# Shaping a minibinder against a phage tail assembly protein

The target was a phage tail assembly protein from Pseudomonadaceae. Its binding site combined a helical surface, carrying both hydrophobic and acidic side chains, with loops near either end of the chain.

Target sequence: MTSDFLAGLGLSEAERGRIQDLGDSLRVTLLAPITYRHSKLEGERTLTELSLVKTLKGKHLKAMDQAGSGGIAQSLALVGALAGVPAQAMDELDARDMEVVLAVVEPFLPKPRRTGMS

The starting 80-residue minibinder: SARQRYQDIVRFLASVFLLRLRRGADEYPTASPGEARDILRRGRNLTAMIRDHIAMLRASGASTRDEEAELAELIGRLSQ

Computed backbone of the complex, before any changes:
Amino acid sequence: MTSDFLAGLGLSEAERGRIQDLGDSLRVTLLAPITYRHSKLEGERTLTELSLVKTLKGKHLKAMDQAGSGGIAQSLALVGALAGVPAQAMDELDARDMEVVLAVVEPFLPKPRRTGMS
Amino acid sequence: SARQRYQDIVRFLASVFLLRLRRGADEYPTASPGEARDILRRGRNLTAMIRDHIAMLRASGASTRDEEAELAELIGRLSQ
Repeated sequence: MTSDFLAGLGLSEAERGRIQDLGDSLRVTLLAPITYRHSKLEGERTLTELSLVKTLKGKHLKAMDQAGSGGIAQSLALVGALAGVPAQAMDELDARDMEVVLAVVEPFLPKPRRTGMS
Repeated sequence: SARQRYQDIVRFLASVFLLRLRRGADEYPTASPGEARDILRRGRNLTAMIRDHIAMLRASGASTRDEEAELAELIGRLSQ
């Protein structure tokens, strides 16, 4: 069921067990659910999982580019955009869950071609 | 620039992978045989990812001295 594309990411067995490959997205079950205030009108929302789309689009890159400087802020913005979750909610993510989420997002990042190998 | 922001993400990811490798190195001396085998397996994967990210940074002209030094330290710890 789960593709072994995850095998090279340095994940523990327990961490891999929290990841489901749904085809077009990855579902990551959180160790620590995120609770955040969506708006004054709607009160708090709680997320027990993140569903990360596998296709990087211009809007995801734009969200990353509009974040503050620094890799942490840009990474959180990218993850939030891929999950369809407000950037403020990403501030509530447990560091252990962040590590797993960043590991699974890494293969989706646009990377330079390896043209300088020779 | 877009190139510089991409480099920032690559450096940050390398730092996350180094943190995870360090955690394994810290746990390794007291790990059971099964846990030690898993630490070394994950460590090999993390090392490869870190090297790829260091190579991307170096190819772009970014300094990689700190990342290289930490990687070498951790590899040494896990080789004992």

All structures and binding effects described here were predicted by a model, and none should be taken as an experimental result. Each design was built from, and ranked against, the best one so far, called the template. Changes always refer to binder residues.

## Helix 1 and the target's helical face

The first design combined Y6→D and I9→T. Y6 had rested on the target's P110–P112 loop and hydrogen-bonded to its backbone, while I9 had touched target M64 and Q74. It ranked far worse. No reliable binding mode emerged, possibly because both replacements gave up hydrophobic surface.

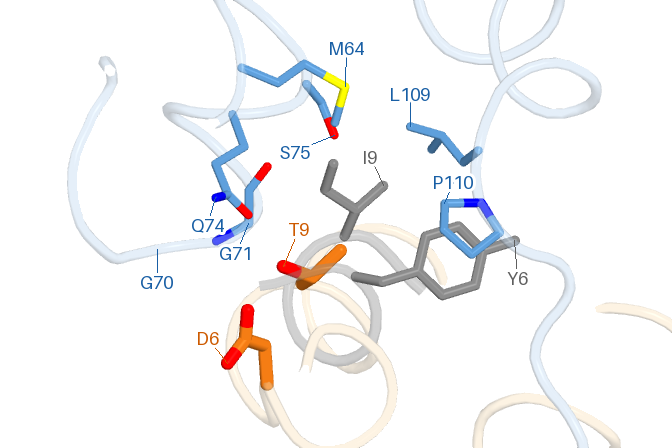
Y6→D and I9→T, with old side chains in gray, new ones in orange and target residues, including M64, Q74 and P110, in blue. These views use one predicted model apiece and draw its polar contacts as dashes; the discussion ignores those that don't recur across predictions.

Y6→L altered the same loop contact, alongside V16→N at a valine lying against target E99. This also ranked far worse. N16 hydrogen-bonded to the target's E99 backbone, but L6 only grazed target P110, so losing hold of the loop may have outweighed that gain.

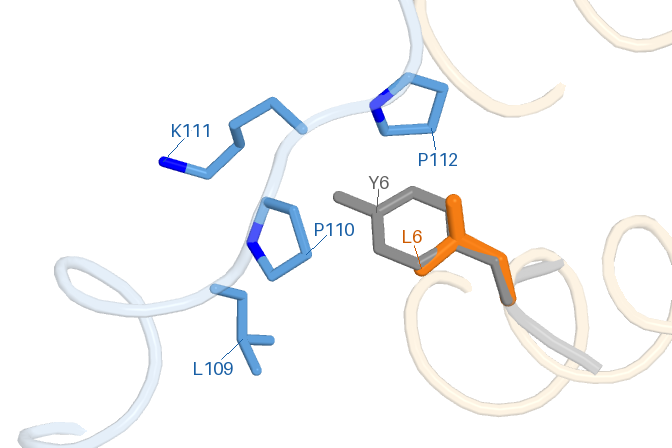
Y6→L beside target P110, K111 and P112.

Next, I9→R and V16→Y enlarged the residues facing target M64 and E99, respectively. The pair ranked far worse and could not be placed with confidence. A charge beside methionine or crowding by tyrosine could have been responsible.

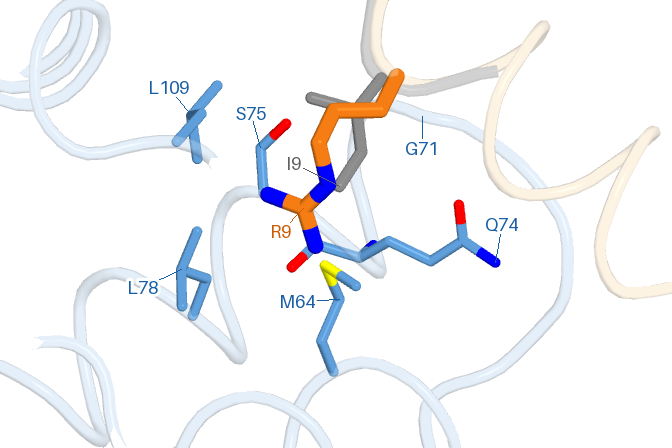
I9→R, laid onto the template's pose, near target M64, Q74 and L78.

Y6→M replaced the loop-binding tyrosine, while H53→R replaced a helix 2 histidine hydrogen-bonded to target E106. The ranking was far worse, with no dependable pose. Arginine can pair with glutamate, but any such benefit apparently could not make up for the two lost rings.

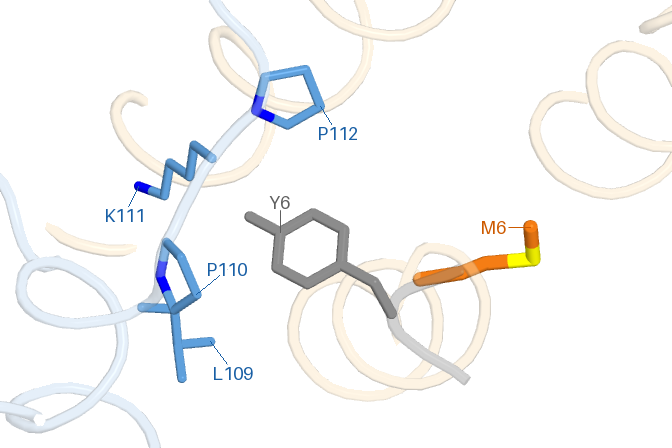
Y6→M, overlaid on the template's pose, beside target L109 through P112.

R5→M and F17→I changed an arginine salt-bridged to target D65 and a ring resting on target A103 and E106. This design ranked far worse. The binder adopted a different pose, with M5 against target L61 and P110 and I17 lacking a steady partner, suggesting that the original pair had helped orient it.

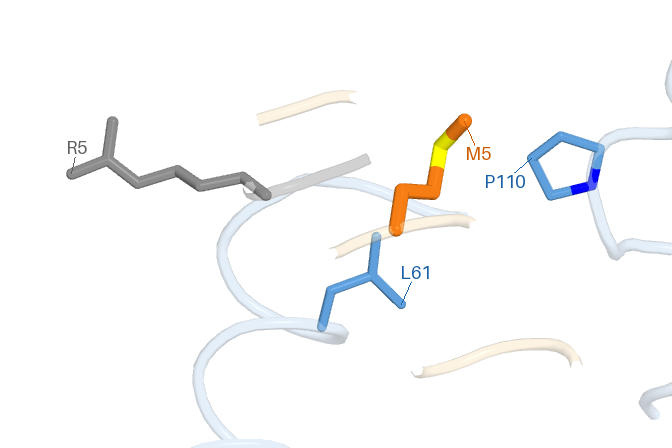
R5→M near target L61 and P110, with the old binder laid onto the new pose.

## The target's N-terminal loop

R23→G removed a side chain salt-bridged to target E99, and N45→H replaced one touching target A7 and G8. Together they ranked far worse, leaving the pose uncertain. Glycine may have cost both charge pairing and helix stability.

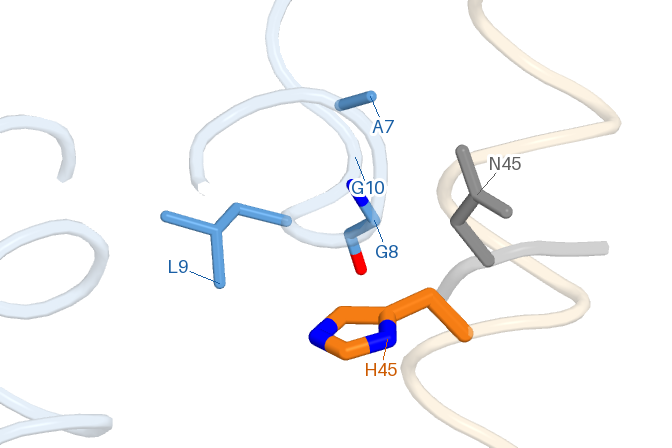
N45→H, superimposed on the template's pose, beside target A7 through G10.

R20→M came with R42→N. R20 had bonded to the target's G10 backbone and paired with its E15 and E99, while R42 had lain along target G10–S12. The result ranked far worse. No convincing complex formed, perhaps because two holds on one loop were disturbed at once.

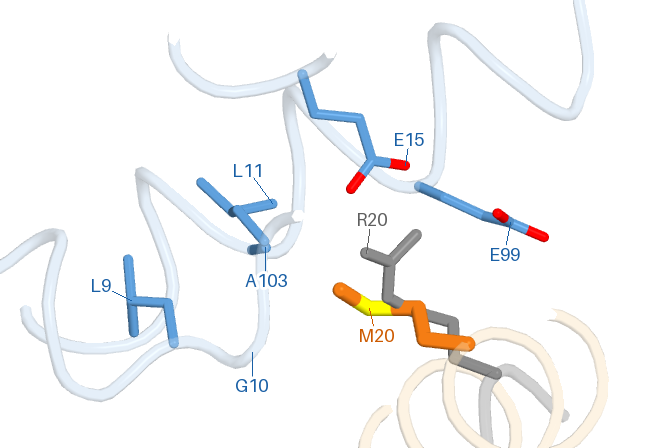
R20→M among target G10, E15 and E99.

## Around target M64 and Q74, and the flanking contacts

R5→K and I9→F changed neighbours that had touched target D65 and M64, respectively, and shared target Q74. The design ranked far better and became the template. K5 bonded to the target's D65 backbone, while F9 kept the isoleucine's partners and added target S75, L78 and L109. The ring probably filled a hydrophobic hollow more completely, although the two changes were not separated.

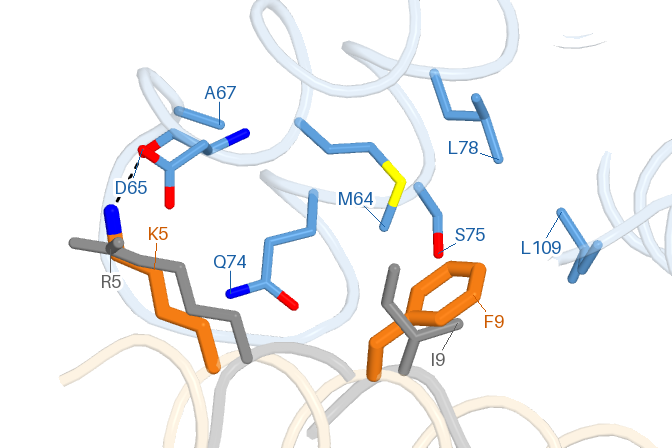
I9→F and R5→K with target M64, D65, Q74, L78 and L109.

On this template, H53→K and M56→E replaced helix 2 residues touching target E106 and target K111 and P112, respectively. They ranked far worse, without a trustworthy pose. Flexible lysine may have been a poor substitute for the histidine ring despite its favorable charge.

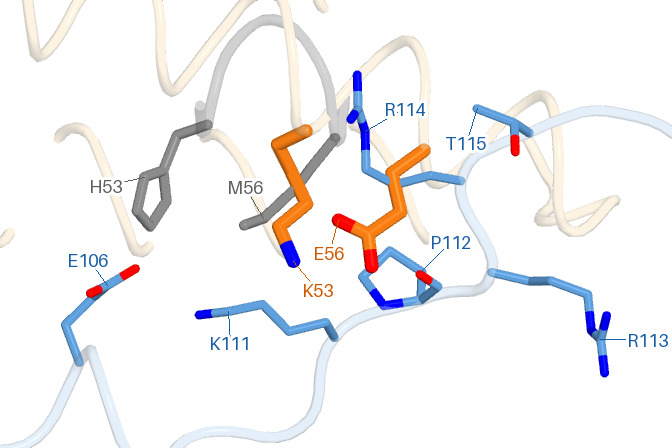
H53→K and M56→E, laid onto the template's pose, near target E106, K111 and P112.

D8→E lengthened a residue that only brushed target G70, G71 and Q74, and N45→H revisited the contact with target A7 and G8. The ranking was essentially unchanged, so the template stayed. E8 gained hydrogen bonds to target G70 and Q74, and H45 preserved the asparagine's contacts. The new bonds may have done little more than replace bonds to water.

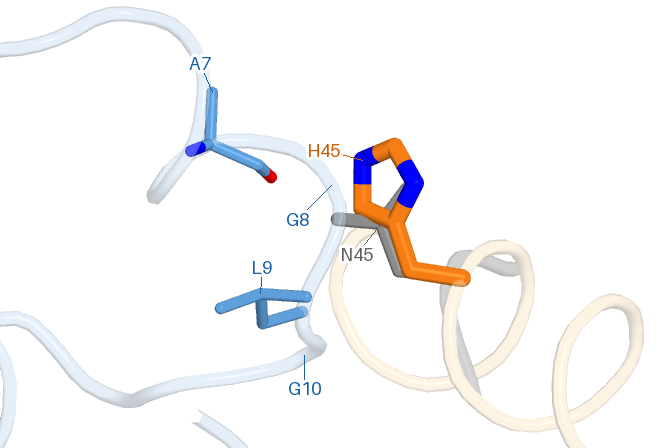
N45→H next to target A7 and G8.

K5→R restored arginine where lysine had met target D65 and Q74, while R20→M replaced the link to target G10, E15 and E99. This combination ranked worse. R5 regained its salt bridge and added backbone bonds, but M20 kept only its packing on target E99, so the polar contacts lost there were a plausible cause.

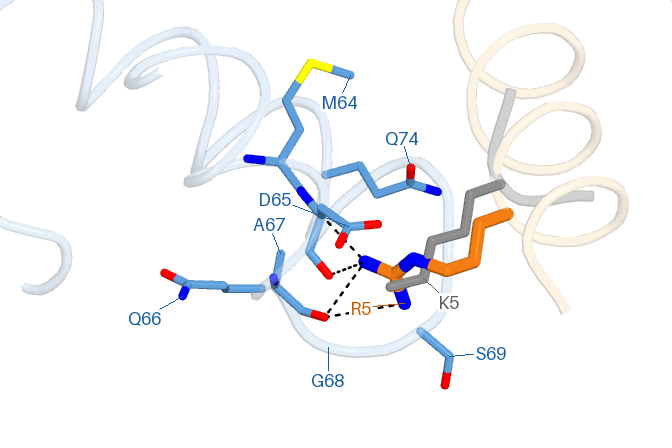
K5→R with target M64, D65, A67 and Q74.

K5→Y changed that same lysine, together with R41→H at a residue bonded to the target's L11 backbone. The design ranked about level and was not kept. Y5 lay against target M64 and D65, while H41 found no lasting contact, suggesting some tolerance at both positions.

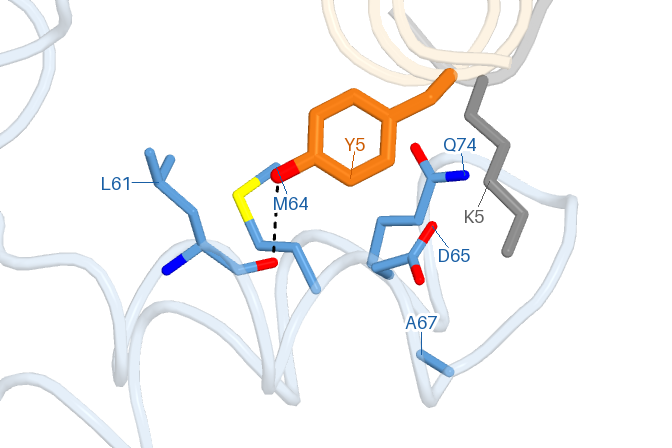
K5→Y beside target M64, D65 and Q74.

Y6→V and L13→Y altered contacts with target P112 and L102, respectively. A far worse ranking followed. Y13 bonded to the target's L102 backbone and reached its E106 and L109, but V6 scarcely met the loop and binder V16 lost target E99. Either the smaller residue at 6 or the bulkier one at 13 could have unsettled the helix.

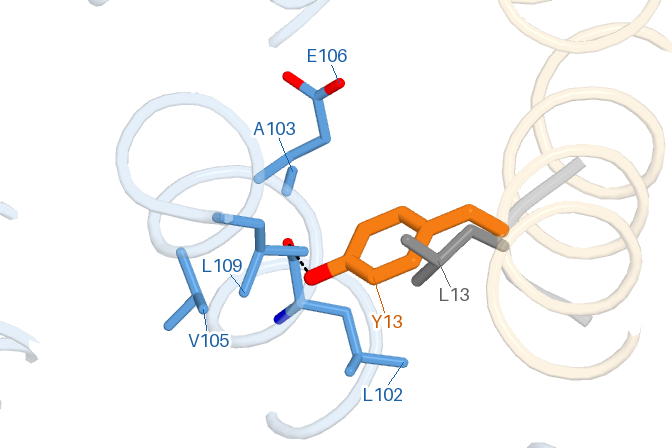
L13→Y against target L102, E106 and L109.

D8→E returned at the glancing contact near target G70, now with N45→A at the residue bonded to the target's A7 backbone. The ranking hardly moved, and neither change was retained. E8 again bonded to target G70 and Q74, while A45 only touched target G8. The asparagine's hydrogen bond therefore looked dispensable.

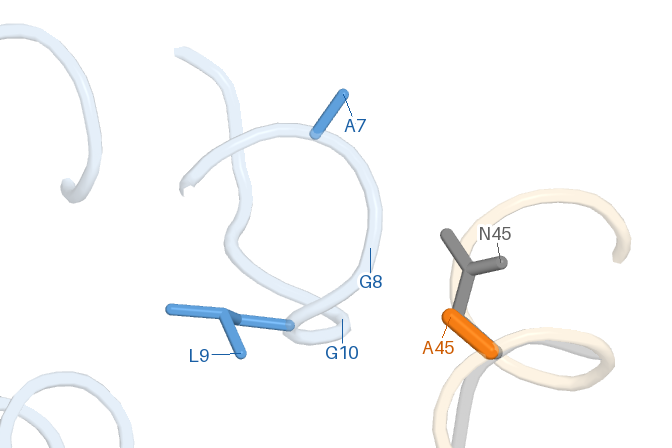
N45→A beside target A7 through G10.

D8→S changed the same lightly engaged aspartate, and F9→W enlarged the ring contacting target M64, L78 and L109. This ranked worse. S8 remained peripheral, while W9 bonded to target S75 and reached P110 but lost L78. Tryptophan may have been too large to sit as phenylalanine had.

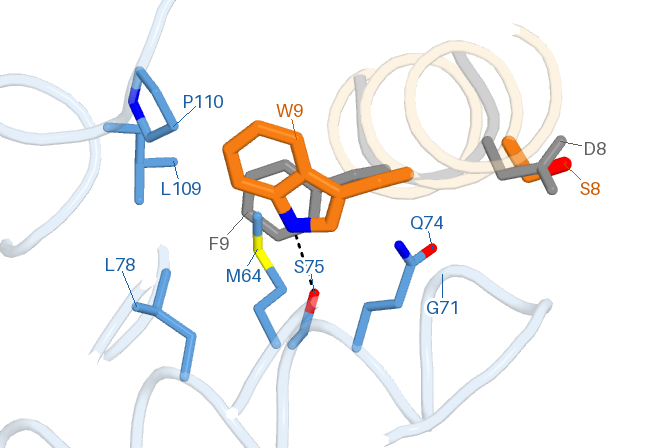
F9→W and D8→S with target M64, S75, L78 and P110.

F9→E put an acid in place of that ring, and M49→Q replaced a methionine lying on target L9. The design ranked far worse and had no reliable pose. Both changes set polar groups against hydrophobic partners, which was probably costly.

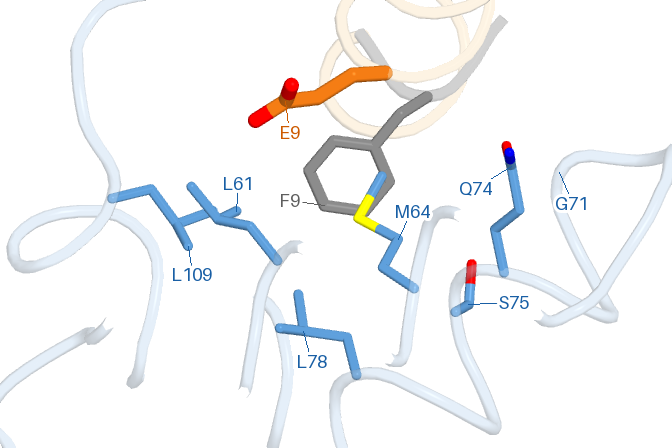
F9→E, placed on the template's pose, among target M64, L78 and L109.

## Around target E106

K5→H and F17→V replaced the lysine at target D65 and Q74 and the ring on target A103 and E106. These ranked far worse. H5 still bonded to target D65, but V17 had no stable contact and binder H53 lost its packing on target E106. Valine's short reach and weak helix preference may have contributed.

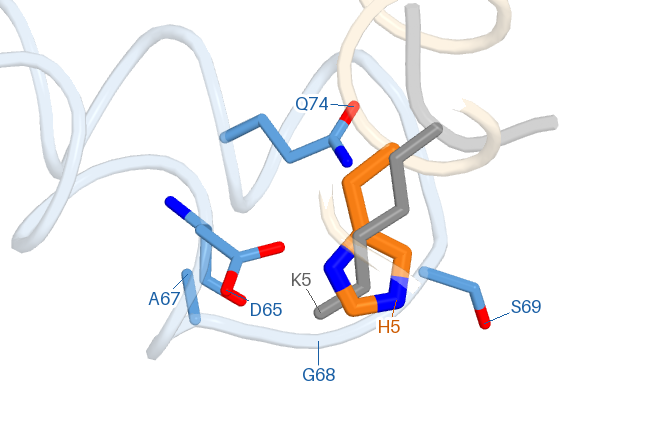
K5→H near target D65, G68 and Q74.

F17→N changed that same ring, alongside M56→E at the methionine touching target K111 and P112. The design ranked better and became the template. N17 hydrogen-bonded to target E106, and E56 stayed against target P112. Binder R20 gained a bond to the target's L9 backbone but lost both salt bridges. A polar partner may have suited target E106 better than a ring, though neither change was tested alone.

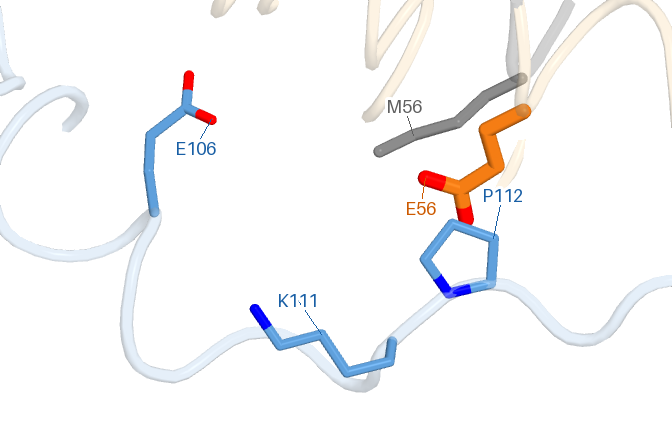
M56→E with target E106, K111 and P112.

## The interface as a whole

That last design was the best overall. It carried R5→K, I9→F, F17→N and M56→E, ranked far better than the start and had a confidently predicted interface.

Final sequence: SARQKYQDFVRFLASVNLLRLRRGADEYPTASPGEARDILRRGRNLTAMIRDHIAELRASGASTRDEEAELAELIGRLSQ

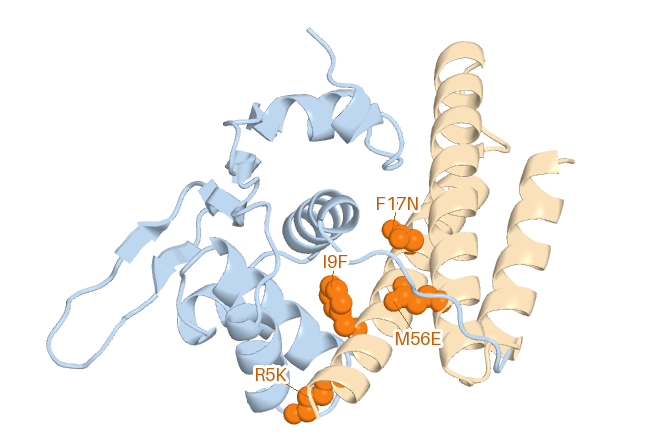
The final complex, with the target in pale blue, the binder in pale orange and side chains that differ from the start as orange spheres.

The predictions favored a hydrophobic center on binder helix 1, with phenylalanine at 9 reaching target M64, L78 and L109. Binder F12, which was never varied, and L13 covered target L102, with V16 alongside. Polar binder residues surrounded this center: K5 at the target's D65 backbone, N17 and H53 at its E106, R23 at its E99, and R20 and R42 along its N-terminal loop, where binder L46 and M49 also rested. Binder positions 5, 8, 41 and 45 tolerated some substitutions.

Designs fared worse with a small, charged or oversized residue at 9, a β-branched one at 17, or replacements for Y6, R20 or H53, although Y6 was not among the final design's steady contacts. Because changes came in pairs, these preferences remained inferences, and extra hydrogen bonds were no guarantee of better predicted binding.